Interviewer: The target is large ribosomal subunit protein uL22 from Pseudomonadota: MIKTAQATLKSVKSSPVKVMKITKNITGRPVSEVLMILQFSNLKLAPVIRALVYSAMANAENNHDMNIDDLYVKEINVGRAFALRRFAARGRGKSSRILKTFSNIKVILAQYDNDKETNQKLRK

The starting antibody Fv, with its heavy chain (HC) and light chain (LC) each numbered sequentially, is: VH: EVQLVESGAEVKKPGSSVKVSCKASGYNFKRLSLHWVRQAPGQGLEWMGGILLRFDKTYYAQKFQGRVTITADESTSTAYMELSSLRSEDTAVYYCARLRRRKKPPKHVWGQGTTVTVSS VL: QSALTQPASVSGSLGQSVTISCTGTSSDVGRFLFISWYQQHPGKAPNLMIYEDVRPSGVSNRFSGSKSGNTASLTISGLQAEDEADYYCSSYNGLSFFVFGGGTKLTVL

Predicted complex (target, then binder):
Amino acid sequence: MIKTAQATLKSVKSSPVKVMKITKNITGRPVSEVLMILQFSNLKLAPVIRALVYSAMANAENNHDMNIDDLYVKEINVGRAFALRRFAARGRGKSSRILKTFSNIKVILAQYDNDKETNQKLRK
Amino acid sequence: EVQLVESGAEVKKPGSSVKVSCKASGYNFKRLSLHWVRQAPGQGLEWMGGILLRFDKTYYAQKFQGRVTITADESTSTAYMELSSLRSEDTAVYYCARLRRRKKPPKHVWGQGTTVTVSS
Amino acid sequence: QSALTQPASVSGSLGQSVTISCTGTSSDVGRFLFISWYQQHPGKAPNLMIYEDVRPSGVSNRFSGSKSGNTASLTISGLQAEDEADYYCSSYNGLSFFVFGGGTKLTVL
Repeated sequence: MIKTAQATLKSVKSSPVKVMKITKNITGRPVSEVLMILQFSNLKLAPVIRALVYSAMANAENNHDMNIDDLYVKEINVGRAFALRRFAARGRGKSSRILKTFSNIKVILAQYDNDKETNQKLRK
Repeated sequence: EVQLVESGAEVKKPGSSVKVSCKASGYNFKRLSLHWVRQAPGQGLEWMGGILLRFDKTYYAQKFQGRVTITADESTSTAYMELSSLRSEDTAVYYCARLRRRKKPPKHVWGQGTTVTVSS
Repeated sequence: QSALTQPASVSGSLGQSVTISCTGTSSDVGRFLFISWYQQHPGKAPNLMIYEDVRPSGVSNRFSGSKSGNTASLTISGLQAEDEADYYCSSYNGLSFFVFGGGTKLTVL
């Protein structure tokens, strides 16, 4: 049986692709390692995702009675929340669309509970 | 109930290395997270590093990076901390500890401490 | 080294209450999380008194912990002679699994 805990952040100002570049590198890793990776990342979204991981850890501790030191990132779901269609003024008679994309991000943490079920894809 | 028993006191010369052992019992060793904390005479507690055996990962405090090595032997349920290039300021009591961050139940277990004295 | 600030000493009389503070940095790196309080008598290993707001089994209900912003507090009511010890807070700071405060010597008068 795998215990899980999660946290969600809606309407993050970034495209799903940009979010996924960060999240791809941290899935499957122990949360302590993930926090270190995100702390040293130069990406603008790293602090946001790190805060989300902290929120999921707090939920694991408070609401699911999980041991912080046994947690790993099971998965991160990224989806498009909405986009704002803006018009930039251009020369006479023409405008262009500017698309501002927002994403929803869900972090799911799991606790290592059964050796037979530890065949999860853990990085290195 | 988890018990942690450390190796005996050591006297070392500057420049040498020390390897302190920590034998764990009373729990599945592979599921433990063990941390090393030292305390110089009259000083506070200082985290050196830890091993998360479930993930087979080790982590070190920045101050000790490059001088400390933490390993484990599952067949003997024993963790080891080796500190190299010893200096007089490394004279301290070295604890191994299971420092669980969990509210139910919040329980930490400490070894008895290993005194390491570094002198000429 | 220590990112957690504690007073060096605190004193109180038998039966009184004392509070020991622990202040973390406000930096993004040093989020003040997973606060623990340890009691250490001379020559002995530290003993966990409080984790977050929870008291371990076997710890007197005279001990309580609280947190506001980047400051955590350990409160000891009804001081007894055996409460005289060193007290350490610890937290997670994003770089180290554990960061300890410098410690507070509690003297019971």

Designer: Every structure and outcome here is a model's prediction, untested by experiment.

Interviewer: True or false: LC L33A weakens predicted binding.

Designer: False; it hardly shifts, so the starting design remains the incumbent. Alanine gives up most of this CDR-L1 leucine's contact with target Y54. LC F32 moves against that ring and LC N93 gains a backbone hydrogen bond with target R50, which may compensate.

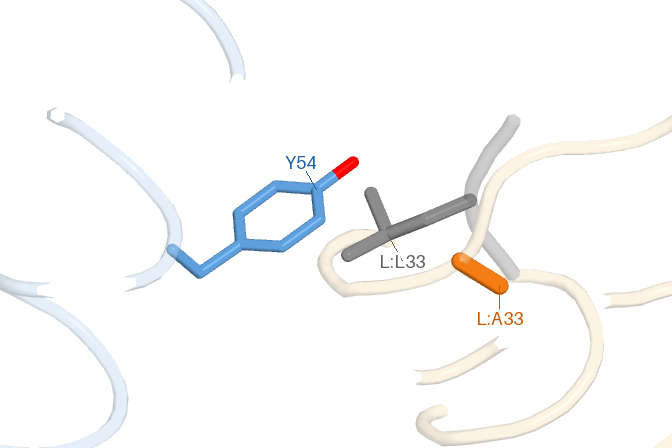
LC L33A beside target Y54, with the old side chain gray, the new one orange and the target blue. Throughout, dashed lines are the polar contacts of just the one model drawn; the text counts only contacts that most of the models share.

Interviewer: Predict the consequence of LC L95H for target engagement.

Designer: Probably no change, and the swap is not kept. The CDR-L3 leucine rests against target Q39 and F40. Histidine loses F40 but hydrogen-bonds to Q39, apparently an even trade.

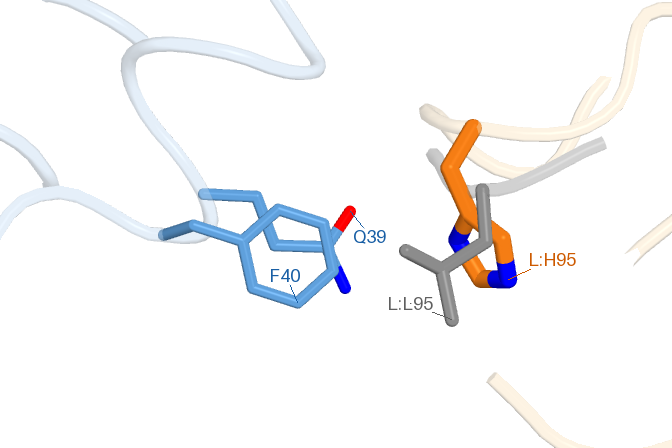
LC L95H with target Q39 and F40.

Interviewer: What does HC L99R + HC R102S do to binding?

Designer: Predicted binding holds steady, so the incumbent stays. In CDR-H3, HC R102 forms a salt bridge with target D65 and touches N67, but lies near the positive K3. Serine keeps just a hydrogen bond to D65, perhaps offsetting lost attraction with less repulsion. HC L99 only grazes target D69, and arginine there finds no lasting partner.

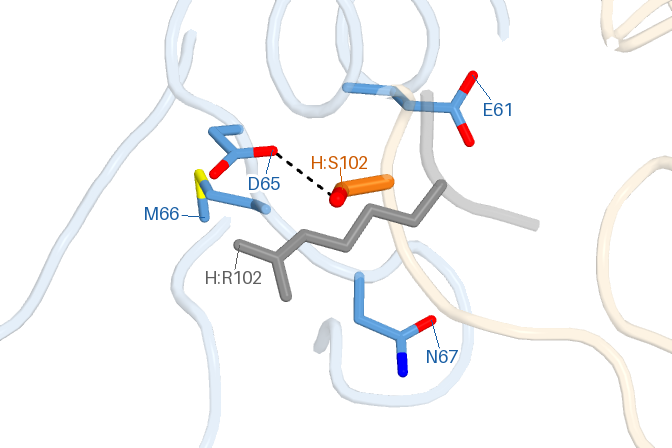
HC R102S with target E61, D65, M66 and N67.

Interviewer: Can you help me understand how HC L99Y + LC F34I affects recognition?

Designer: Predicted recognition suffers, and both swaps are dropped. LC F34 in CDR-L1 lies against target M57, E61 and I68. Isoleucine may fill that space poorly, or tyrosine may crowd CDR-H3, but the modelled complex is too uncertain to show the new contacts.

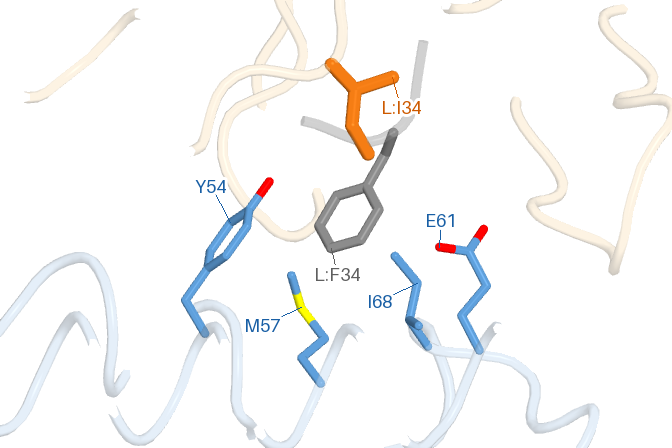
LC F34I with target Y54, M57, E61 and I68.

Interviewer: True or false: HC K104P + LC L33A makes a weaker binder.

Designer: True, by prediction, so the incumbent stands. HC K104 touches target D65 and hydrogen-bonds to it through the backbone. Proline, which lacks an amide hydrogen, loses that bond and most of the contact. Alanine again only brushes target Y54. Since LC L33A alone is neutral, proline is the likelier cause, perhaps by constraining CDR-H3.

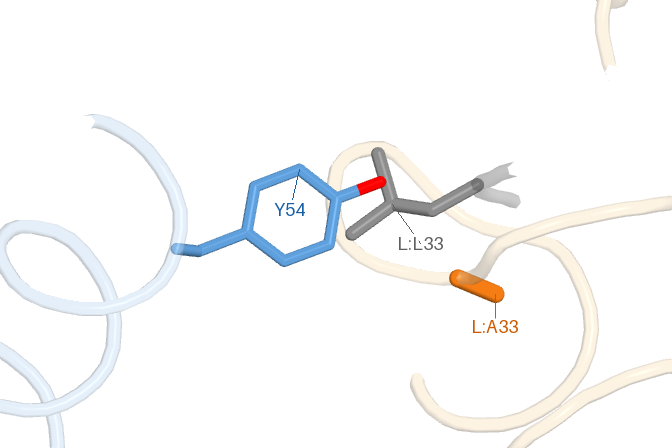
LC L33A with target Y54.

Interviewer: What do you predict for engagement with HC R101Y + LC L33F?

Designer: Probably weaker engagement, and neither swap is kept. Tyrosine preserves the backbone hydrogen bond and contact that HC R101 makes with target I68, but loses the salt bridge to D69. Phenylalanine fails to hold the leucine's contact with target Y54. Either loss could matter.

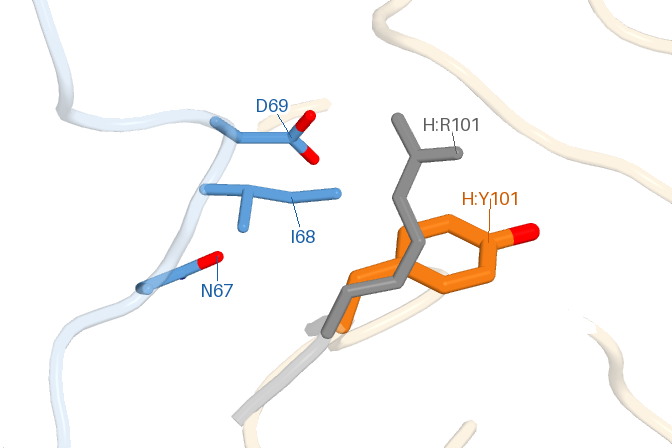
HC R101Y with target N67, I68 and D69.

Interviewer: What does HC S33H + HC K104I do to binding?

Designer: Nothing notable in the model, so the incumbent is unchanged. HC S33 in CDR-H1 touches target D69, while histidine hydrogen-bonds to both the D69 backbone and D70. Isoleucine still touches target D65 but loses the lysine's backbone hydrogen bond. The gains and the loss may cancel.

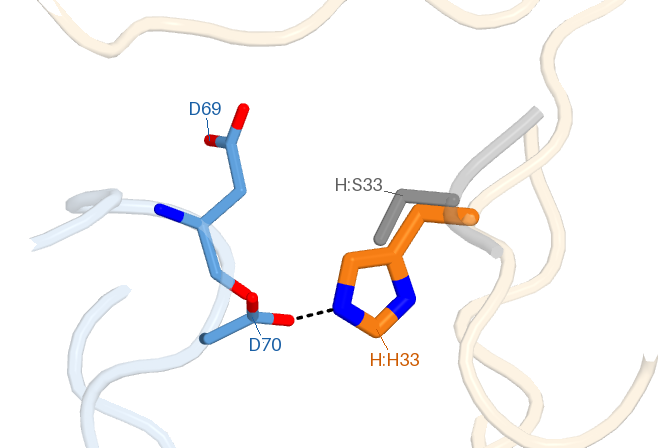
HC S33H with target D69 and D70.

Interviewer: I wonder how LC F32M affects recognition.

Designer: Predicted recognition improves, making this the new incumbent. Neither side chain at this CDR-L1 position steadily touches the target, so the effect looks indirect. New hydrogen bonds link HC Y59 to target E33, the HC R101 backbone to target D69, and LC Y92 to the backbone of target S32, though LC L95 leaves target Q39. Flexible methionine may let the loops settle differently.

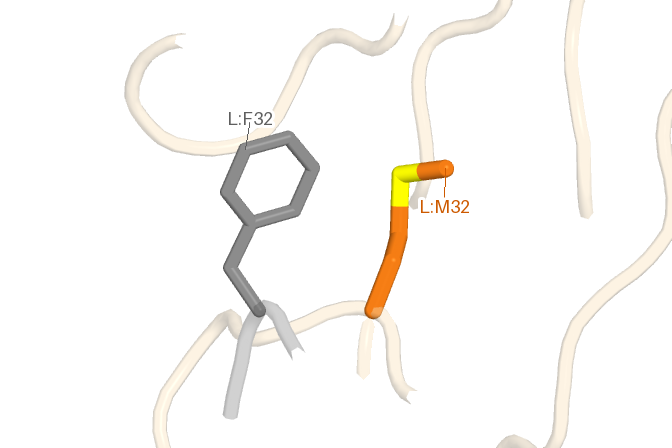
LC F32M, with no target residue near enough to draw.

Interviewer: True or false: adding HC R102Y + LC F34V weakens binding.

Designer: True, it is predicted to weaken, and the pair is discarded. Tyrosine loses the arginine's contact with target N67, and the smaller valine loses the phenylalanine's hold on target M57 and I68. The binder shifts: HC R31 pairs with target D70, while HC R101 loses its hydrogen bonds to target I68 and D69 and its salt bridge. This step cannot separate the two swaps.

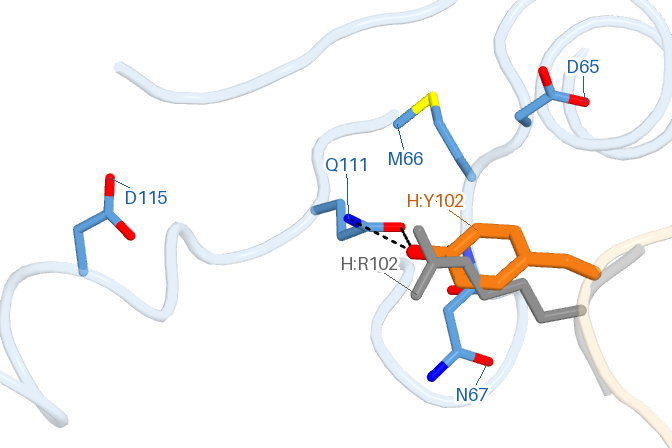
HC R102Y with target residues including D65, M66 and N67.

Interviewer: Predict what LC F34Y means for engagement.

Designer: Probably weaker engagement, so phenylalanine stays. Both rings meet target M57 and I68, but HC R101 loses its backbone hydrogen bond to target D69, and LC F97 loses target M36. The added hydroxyl may sit awkwardly in this nonpolar patch, although the local contacts alone don't explain the result.

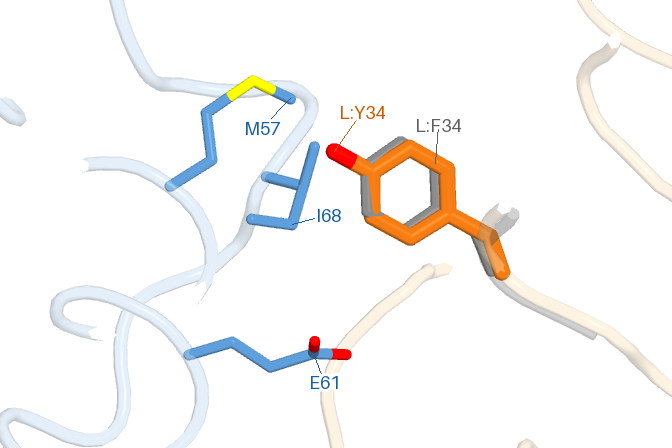
LC F34Y with target M57, E61 and I68.

Interviewer: What does HC F55Y + HC K104D do to binding?

Designer: It greatly weakens predicted binding, and the incumbent stays. HC F55 in CDR-H2 nestles among target P30, D70 and Y72, while HC K104 lies against target D65. Aspartate could repel D65, and tyrosine's hydroxyl could be costly to bury. The variant cannot be placed reliably on the target, so both ideas are conjecture.

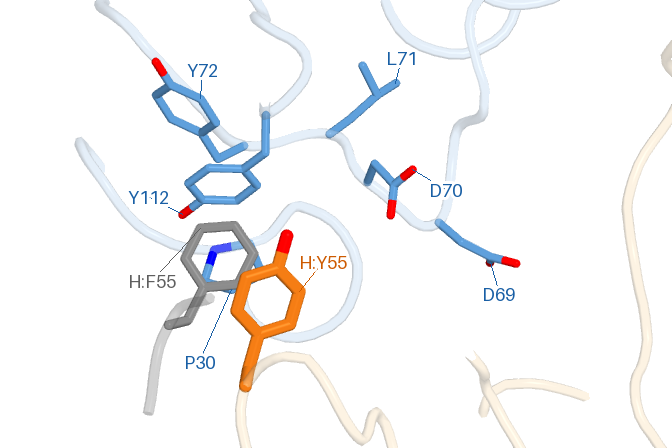
HC F55Y with target residues including P30, D70, Y72 and Y112.

Interviewer: Could you explain the effect of HC K103H + LC L95K on recognition?

Designer: Modelled recognition suffers, so both are set aside. HC K103 in CDR-H3 touches target E61 and hydrogen-bonds to N62; histidine, shorter and mostly uncharged, does neither. The new lysine only skims target F40, where leucine offers a nonpolar partner. The binder also moves, breaking the backbone bond between HC R101 and target I68. Either swap could be responsible.

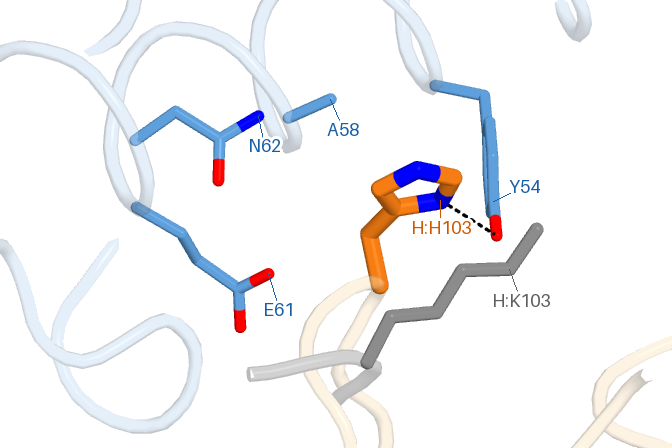
HC K103H with target Y54, A58, E61 and N62, the old binder overlaid on the new pose.

Interviewer: True or false: LC L33A + LC F98M gives a weaker binder.

Designer: False, it is predicted to be stronger, and both swaps join LC F32M in the incumbent. Alanine surrenders most contact with target Y54, and neither residue at LC 98 in CDR-L3 steadily touches the target. The binder repositions, with HC R31 hydrogen-bonding to target N114, HC S33 meeting target D69, and HC Y59 trading a hydrogen bond with target E33 for one with S32. LC L33A is neutral in the starting design, but the background now differs, so the credit belongs to the pair.

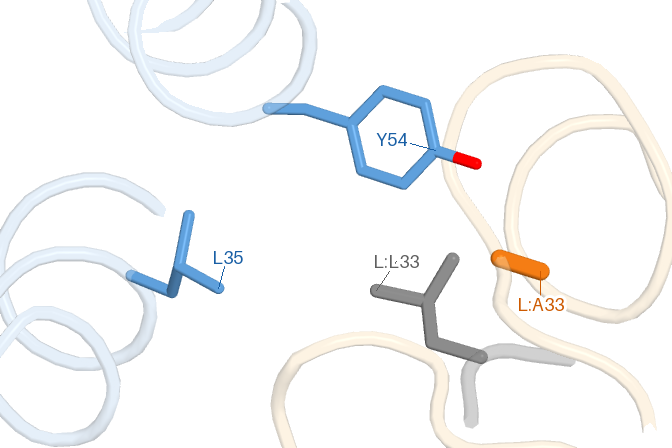
LC L33A with target L35 and Y54.

Interviewer: Predict the consequence of HC P105K + LC S96E for engagement.

Designer: Probably stronger engagement, and both are carried forward. These CDR-H3 and CDR-L3 positions have no stable target contact before or after. Elsewhere, LC D28 gains a salt bridge to target R50, LC A33 settles against target Y54, and LC Y92 forms a backbone hydrogen bond with that same tyrosine. Altered loop shape is a plausible explanation.

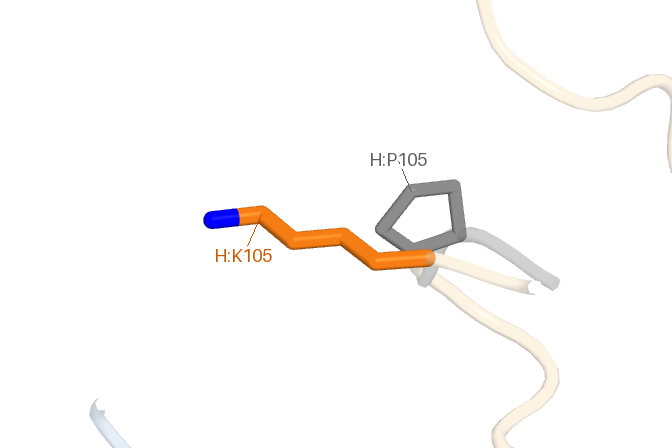
HC P105K, with no target residue near enough to draw.

Interviewer: What does HC Y59L + HC R101Y do to binding?

Designer: It sharply weakens predicted binding, so neither is kept. HC Y59 in CDR-H2 hydrogen-bonds to target S32 and the E33 backbone and leans on M36. Leucine has no hydroxyl and scarcely reaches S32 or M36. Tyrosine at HC 101 again holds target I68 but forfeits the D69 salt bridge, and the bridge from LC D28 to target R50 also disappears. Both swaps may contribute.

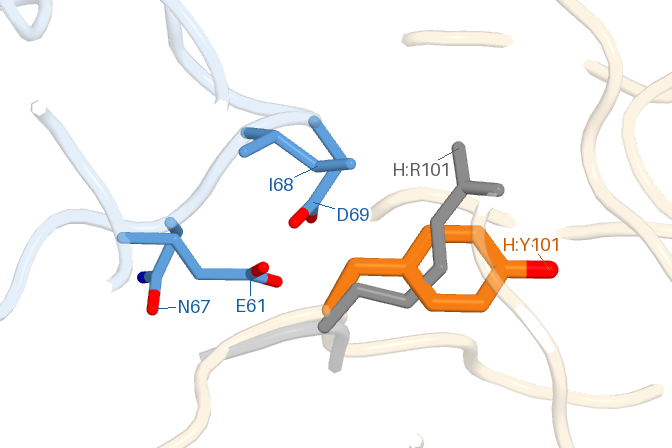
HC R101Y with target E61, N67, I68 and D69.

Interviewer: Which design comes out best overall?

Designer: The incumbent carrying HC P105K + LC F32M + LC L33A + LC S96E + LC F98M. It is predicted to bind far better than the start, with a confidently modelled interface: VH: EVQLVESGAEVKKPGSSVKVSCKASGYNFKRLSLHWVRQAPGQGLEWMGGILLRFDKTYYAQKFQGRVTITADESTSTAYMELSSLRSEDTAVYYCARLRRRKKKPKHVWGQGTTVTVSS VL: QSALTQPASVSGSLGQSVTISCTGTSSDVGRMAFISWYQQHPGKAPNLMIYEDVRPSGVSNRFSGSKSGNTASLTISGLQAEDEADYYCSSYNGLEFMVFGGGTKLTVL

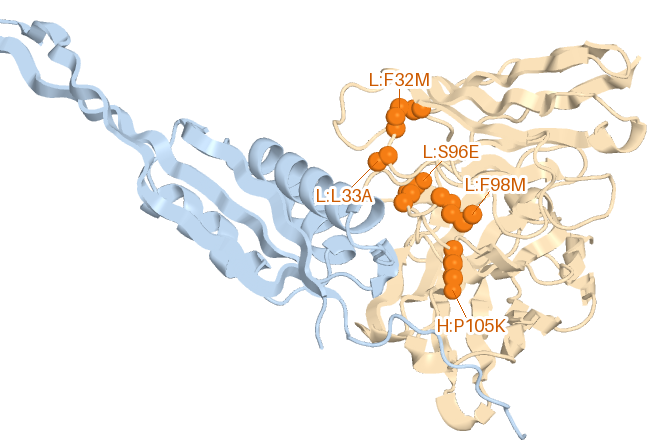
The whole final complex, with the target pale blue, the binder pale orange and side chains that differ from the start as orange spheres.

Interviewer: What does this target want from a binder?

Designer: The predictions favor positive side chains facing its acidic surface: HC R54 at target D70, HC K57 at E33, HC R101 at D69, HC K103 at E61, and HC R102 and HC K104 at D65, although that last pair tolerates some substitution.

They also favor aromatic and nonpolar contacts: HC F55 against target P30 and Y72, HC Y59 at S32 and M36, LC F34 against M57 and I68, and LC Y92 against L35 and M57. Target Y54 is met by a small LC A33 and the CDR-L3 backbone. The improving steps leave the main anchors in place and mostly change loop residues without direct contact.

The clearest thing to avoid is replacing LC F34, where even tyrosine fares worse. Proline or aspartate at HC 104, tyrosine at HC 55, HC 101 or HC 102, leucine at HC 59, histidine at HC 103 and lysine at LC 95 also look unfavorable, though those predictions all come from paired swaps.